Designing a minibinder for a Haladaptatus DUF7344 protein

The target is a DUF7344 domain-containing protein from unclassified Haladaptatus.

Target sequence: MSSDFTGVPGANSKNDDVHSDDLDAMMAVLADYRRRYVLYHLRNCETPVEREELADRIIDWDDRTTEHDKPDVLTELHHKHIPKLEEAGIIERDGERVLLDESDVPITSYLDLIRELEPSTSF

Starting binder: HLSKKERKELRKEIKARIKQLKKNIRINKRKKKATKKKLAETEAEYAANPSPFLANLIRLLQDVIAQIEENIAANREKIAELKEMLKQ

Here is the predicted structure of the unmutated complex.
Amino acid sequence: MSSDFTGVPGANSKNDDVHSDDLDAMMAVLADYRRRYVLYHLRNCETPVEREELADRIIDWDDRTTEHDKPDVLTELHHKHIPKLEEAGIIERDGERVLLDESDVPITSYLDLIRELEPSTSF
Amino acid sequence: HLSKKERKELRKEIKARIKQLKKNIRINKRKKKATKKKLAETEAEYAANPSPFLANLIRLLQDVIAQIEENIAANREKIAELKEMLKQ
């Protein structure tokens, strides 16, 4: 059993379907690495954060992307990642900026565990 | 139009970069092995007790493994490029 993740608060197998649905939604959004990079940044900086800054961080942390890719990254953030994170209740919008909403699920504890598994970069 | 001294320093920098990339590959191979073990354990749990939580955890672990594999592949490609530069 992957006890590291099931031992996190809210991962209980009890019949608390309402809390279980929120946890399931959180886990679904964490399955994409660019959404994880957004959340890592939002944890470590003063919020709210501009969308352009999020794109810059993805480019910095993803060895396979360059500044040339930035328009595509911004499009993906605007149309896919930010909407999915907002729908899951993990972030809030403040105009063109976003901030982390930590009210309902233990996202910070999960991000700590996942961070250790992420690839080490050569840069 | 590099001087003899500049060519020697460039070769030293290239060799150091290759060494750094090889170290990064070793670290990521270890992370990949550990994450694949967690994936296998999670898959066994899912088979015994299916749930949306476990299904999404499997997807998360698979995505992490994919990122590790892509990082390793990129580092190997860069090493090959740098080794070609040393042949001049």
């Amino acid at each position: 059993m992957s006890s590291d993740f099931t031992g996190v608060p809210g991962a209980n197998s009890k019949n608390d379907d309402v809390h279980s649905d929120d946890l399931d939604a959180m886990m679904a959004v964490l399955a994409d690495y660019r959404r994880r990079y957004v959340l890592y940044h939002l944890r470590n900086c003063e919020t709210p954060v501009e969308r352009e800054e999020l794109a810059d961080r993805i480019i910095d942390w993803d060895d396979r992307t360059t500044e040339h890719d930035k328009p595509d990254v911004l499009t993906e953030l605007h149309h896919k990642h930010i909407p999915k994170l907002e729908e899951a209740g993990i972030i809030e919008r403040d105009g063109e900026r976003v901030l982390l909403d930590e009210s309902d699920v233990p996202i910070t504890s999960y991000l700590d565990l996942i961070r250790e598994l992420e690839p080490s970069t050569s840069f | 139009h590099l001087s003899k001294k500049e060519r020697k320093e460039l070769r030293k920098e290239i060799k150091a970069r290759i060494k750094q990339l090889k170290k990064n590959i070793r670290i990521n191979k270890r992370k990949k092995k550990a994450t694949k073990k967690k994936l296998a354990e999670t898959e066994a749990e899912y088979a015994a007790n299916p749930s949306p939580f476990l299904a999404n955890l499997i997807r998360l672990l698979q995505d992490v493994i994919a990122q590790i594999e892509e990082n390793i592949a990129a580092n190997r490609e860069k090493i090959a490029e740098l080794k070609e530069m040393l042949k001049q």

Nothing here is measured in a lab: every structure and every outcome is a computed prediction.

1. We take the starting binder as the baseline and try K38I with N71D. K38, in helix 1, rests on target L117, while N71, in helix 2, hydrogen-bonds to target D63 and touches P119. Would a colleague be right to expect weaker binding? Yes, predicted binding is far weaker, and the model cannot place the variant reliably. An aspartate at 71 may repel target D63, though K38I could share the blame.

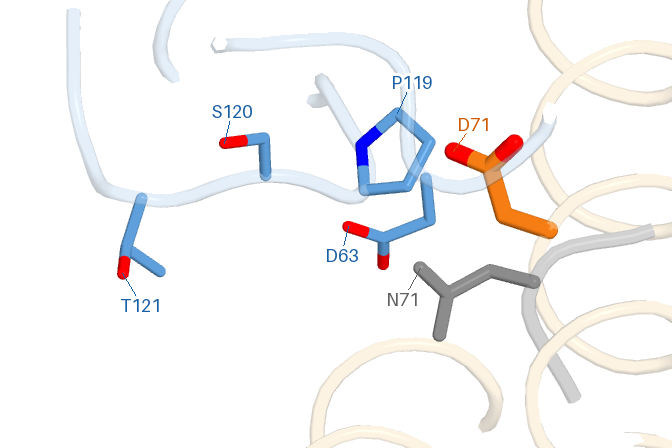
N71D near target D63, P119, S120 and T121, with the old side chain gray, the new one orange and target residues blue. In every panel, a dashed line is a polar contact in that particular model; some don't hold up in repeat predictions, and the text doesn't count them.

2. Binder L21 and N75 each just graze target S122. Can we make L21I and N75K without losing binding? No, predicted binding drops. I21 has no lasting contact, and K75 forms a salt bridge with target D63, but binder R17 and Q20 lose their hydrogen bonds to target S122. That loosened hold on the target's tail may outweigh the new charge pair.

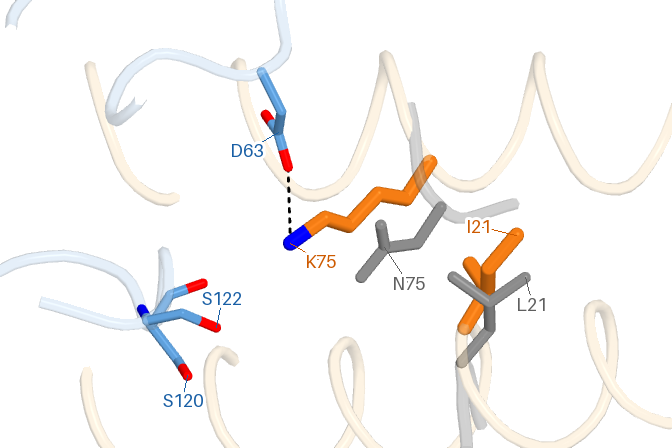
N75K and L21I with target D63, S120 and S122.

3. Binder R17 holds target S122 and F123, N56 bonds to the backbone of target D24 beside M27 and A28, and Q67 lies against target Y33 and P119. Do R17E, N56L and Q67E make a poorer binder? Yes, a far poorer one by prediction, with no trustworthy arrangement of the complex. Leucine cannot make asparagine's side-chain hydrogen bond, and added glutamates probably suit this acidic target badly.

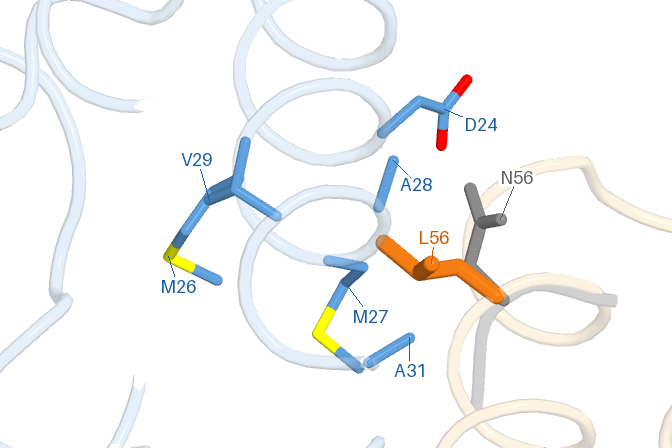
N56L, overlaid on the baseline pose, with target D24, M27 and A28.

4. Binder P52 touches target D24, N75 grazes target S122, and E45 has no steady partner. Would E45G, P52R and N75S weaken binding or strengthen it? Weaken it, the model predicts. R52 gains a salt bridge to target D24 and S75 brushes target D63, while binder N24 loses its hold on target T121 and a bond to S120. G45 makes no contact, but glycine may destabilize helix 1.

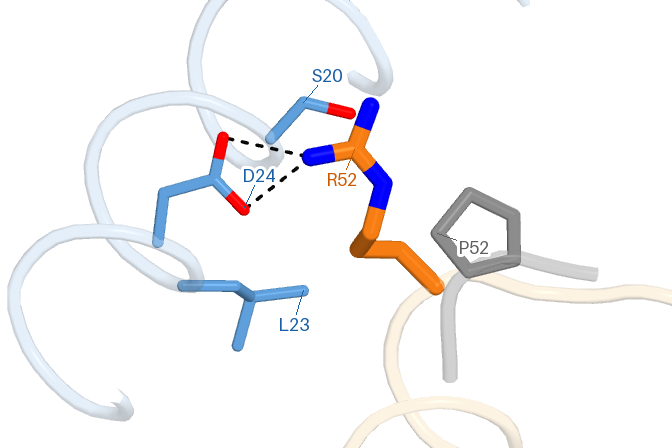
P52R, with the old binder overlaid on the new pose, near target S20, L23 and D24.

5. Binder P52 again starts against target D24, and E77 has no regular contact. What is the verdict on P52Q with E77A? Favorable: predicted binding is stronger, and this becomes the baseline. Q52 meets target L23, binder F53 shifts from L23 toward target S109 and L113, and binder N24 gains a bond to target D63. A77 stays out of contact. Shedding a negative charge or resettling the start of helix 2 could each help.

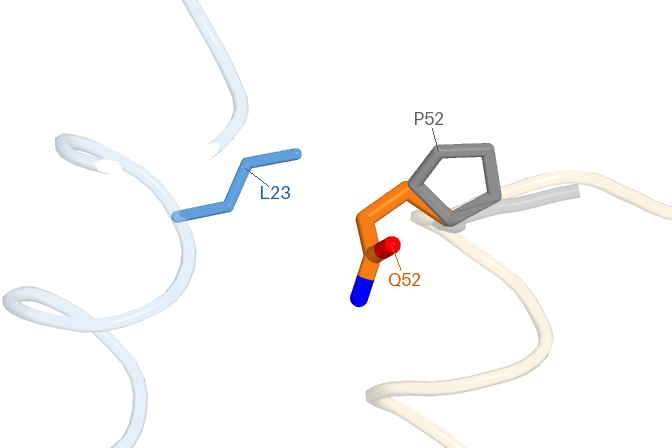
P52Q, with the old binder overlaid on the new pose, beside target L23.

6. Binder Q67 lies against target Y33 and P119 and hydrogen-bonds to R64. Will Q67N let the binder engage more strongly? Yes, predicted binding improves, and we carry the replacement forward. N67 keeps those contacts and adds hydrogen bonds to target Y37 and E118. The shorter side chain apparently places its amide, both donor and acceptor, better among these polar partners. Because the replacement comes alone, it earns the credit.

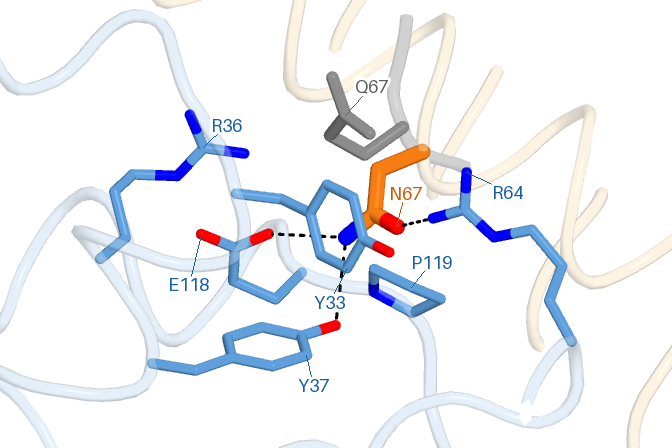
Q67N among target Y33, Y37, R64, E118 and P119.

7. In helix 2, E70 touches target R64, and A74 touches target D63 and R64. Suppose someone expects E70D with A74E to bind more poorly: does the model agree? It does. D70 forms a salt bridge to R64, but E74 retains only its contact with D63, and binder N24 loses its bonds to target D63 and S120. Pressing one acid against another is a plausible cost.

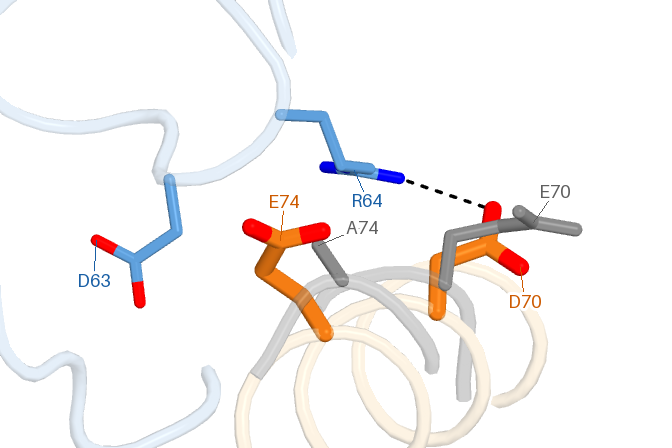
A74E and E70D with target D63 and R64.

8. Binder N24 bonds to target D63 and the S120 backbone, while L57 has no steady contact in this baseline. Are N24H and L57K safe to order? No, predicted binding falls sharply. H24 bonds to S120 but not D63, K57 skims target M27, and binder R17 loses its bonds to target S122. Histidine's bulk may disturb the tail, and lysine's charge may sit badly beside a nonpolar patch.

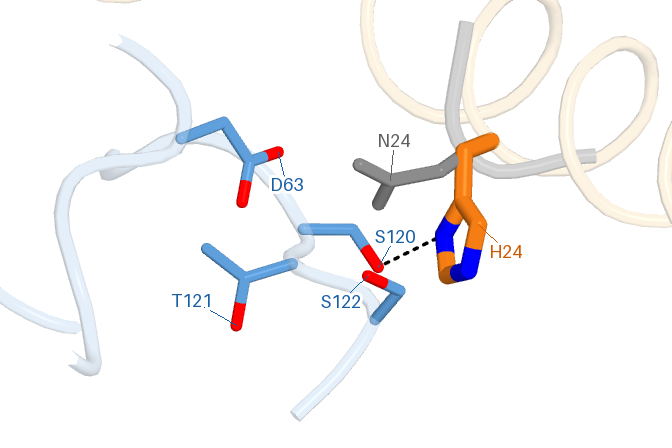
N24H with target D63, S120, T121 and S122.

9. Binder L57 has no steady partner, L61 grazes target I114 and L117, and N67 bonds to target Y37, R64 and E118. Is the variant with L57F, L61F and N67D a poorer binder? Yes, far poorer in the prediction, which finds no dependable docking. Aspartate lacks the amide's hydrogen-bond donor and would face the negative E118. The new rings may also crowd the interface.

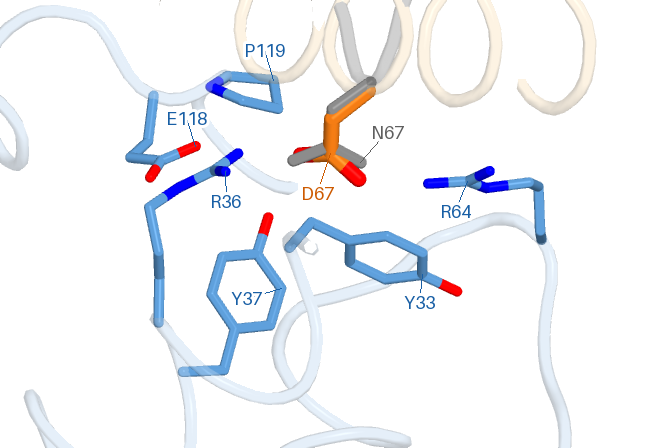
N67D, overlaid on the baseline pose, with target Y33, Y37, R64 and E118.

10. Binder F53 rests on target M27 and Y110, and V64 on target L117. Would F53L with V64A bind more weakly or more strongly? Much more weakly, by prediction. The binder shifts on the target, and L53 now meets target A11. A64 still reaches L117, but trimming both side chains may leave too little nonpolar bulk to hold helix 2 in place.

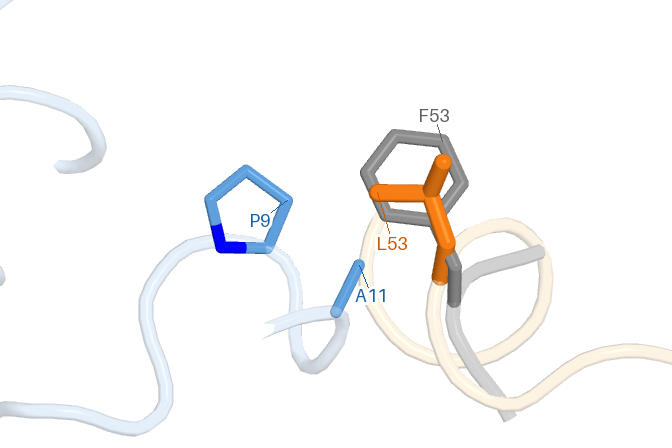
F53L, with the old binder overlaid on the new pose, near target P9 and A11.

11. In helix 1, R17 hydrogen-bonds to target S122, and K31 to the backbone of target E118. How do R17Q and K31R fare? Unfavorably: predicted binding is far weaker. R31 adds a bond to the target E116 backbone and touches S120, but Q17 loses touch with the target, and binder N56 gives up its bond to target D24. Arginine's reach and charge may matter at 17, although K31R could itself be unsettling the fit.

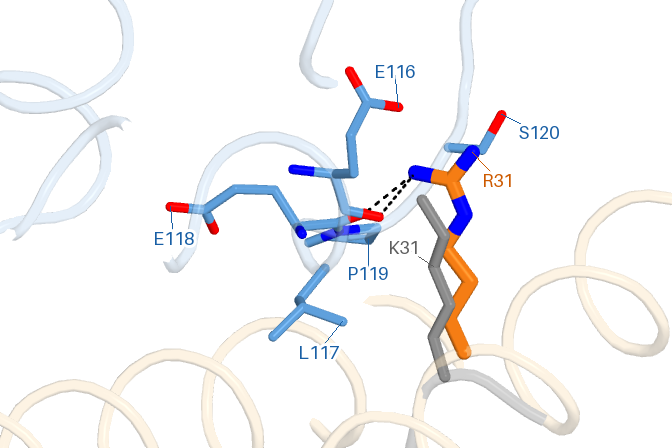
K31R with target E116, E118 and S120.

12. Binder I68 leans on target P119. Will I68N strengthen the interaction? No, predicted binding stays about the same, and we keep the baseline. N68 still touches P119 and adds a hydrogen bond to the target L117 backbone, while binder N24 loses its bonds to target D63 and S120. The gains and losses may cancel, and a nonpolar side chain seems optional here.

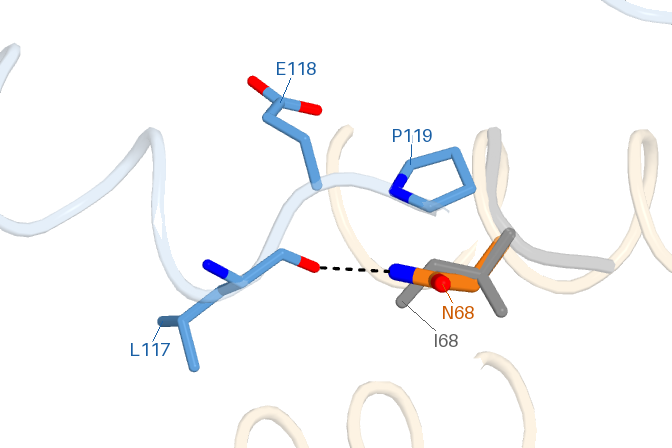
I68N with target L117, E118 and P119.

13. We return to binder F53, against target M27 and Y110. Would a colleague be right that F53I alone weakens binding? No, predicted binding is comparable, and the baseline stands. I53 meets target L23 instead, and binder K38 and L61 pick up target F5. An aromatic ring thus seems dispensable, which casts some suspicion on V64A in variant 10, though leucine and isoleucine differ in shape.

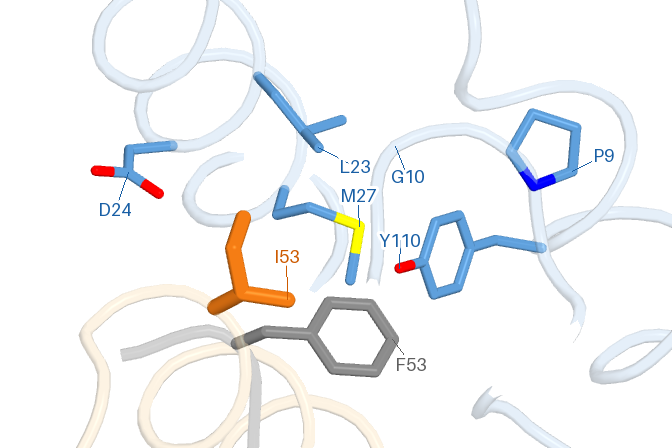
F53I with target L23, M27 and Y110.

14. Binder L60 nestles against target L30 and I114, and I68 against target P119. The binder's own D63 touches target A31 and D32, bonds to the Y33 backbone and forms a salt bridge with R36. Can we make L60F, D63N and I68F without a penalty? No, predicted binding drops steeply, and the model settles on no credible complex. Neutral asparagine cannot keep the salt bridge, and the phenylalanines may be too large.

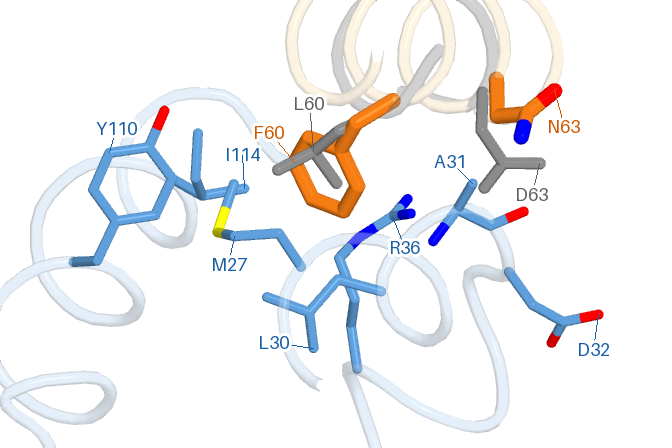
L60F and D63N, overlaid on the baseline pose, with target L30, A31, R36 and I114.

15. With binder F53 still on target M27 and Y110, is F53M a poorer binder? No, it is predicted to be equivalent, so we retain phenylalanine. M53 keeps both contacts and also reaches target L23. Flexible and nonpolar, methionine seems able to cover the same patch without improving on the ring.

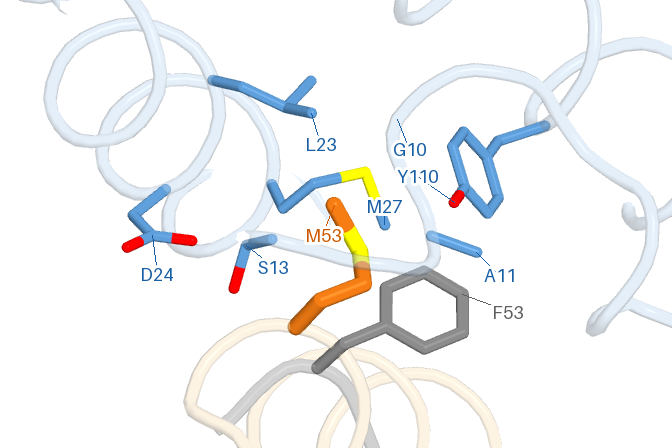
F53M with target L23, M27 and Y110.

16. Binder R59 brushes target A31, I68 touches target P119, and A74 touches target D63 and R64. Would R59E, I68L and A74L weaken binding or strengthen it? Predicted binding weakens. Each new side chain keeps its predecessor's partners, so those contacts do not explain the drop. Binder R17 does lose its bonds to target S122, and the charge reversal at 59 may be unwelcome on an acidic target.

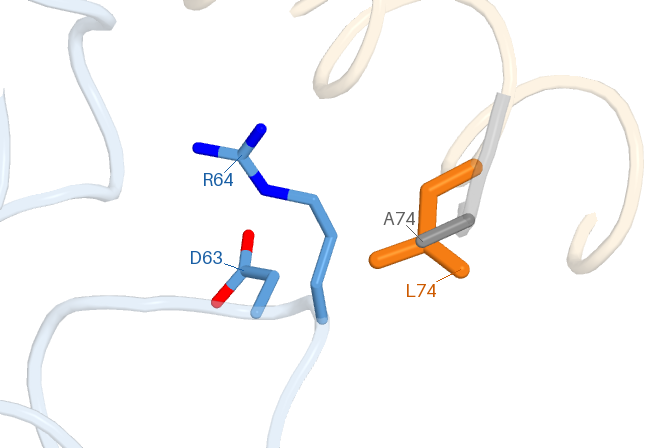
A74L with target D63 and R64.

17. Binder A34 and T42, in helix 1, have no steady contacts, while N75 now hydrogen-bonds to target D63. What is the verdict on A34V, T42Q and N75Q? Favorable: stronger predicted binding, and a new baseline. V34 grazes target L117 and Q42 grazes target F5. Q75 keeps the bond to D63 and also reaches the target S120 backbone. The longer amide may tie that loop to the tail, though its contribution is not isolated.

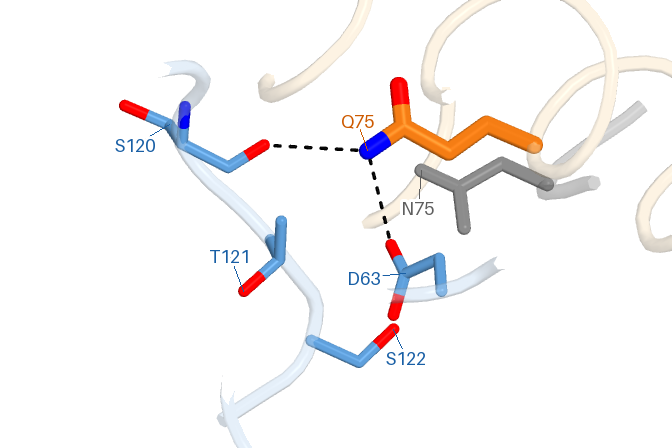
N75Q with target D63, S120, T121 and S122.

Variant 17 is the best design overall. It carries A34V, T42Q, P52Q, Q67N, N75Q and E77A, and it is predicted to bind far better than the starting binder, through a confidently modelled interface.

Final binder: HLSKKERKELRKEIKARIKQLKKNIRINKRKKKVTKKKLAEQEAEYAANPSQFLANLIRLLQDVIANIEENIAAQRAKIAELKEMLKQ

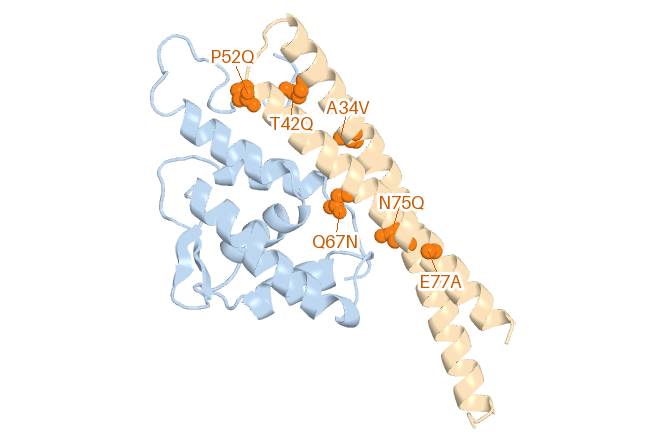
The final complex, with the target pale blue, the binder pale orange and side chains that differ from the start as orange spheres.

What, then, does this target want? The predictions favor a nonpolar stripe on helix 2, with binder F53, L57, L60, L61 and V64 covering target F5, L23, M27, L30, Y110, I114 and L117. Position 53 also accepts isoleucine or methionine, and nearby position 68 accepts asparagine against target P119.

Beside that stripe, they favor well-placed polar groups. The clearest case is asparagine at binder 67, bonding to target Y37, R64 and E118. The best design also keeps binder N56 on the target D24 backbone and binder D63 paired with target R36, and it presents the amides of N71 and Q75 to the target's D63 loop. On helix 1, R17, N24, N28 and K31 hold the target's tail between E118 and S122.

The predictions discourage new acidic side chains facing this acidic target, extra aromatic bulk along helix 2, and trimming the nonpolar stripe, although each warning rests on combined replacements. Nor is a new salt bridge enough: the variants that gain one at binder 52, 70 or 75 all lose predicted binding.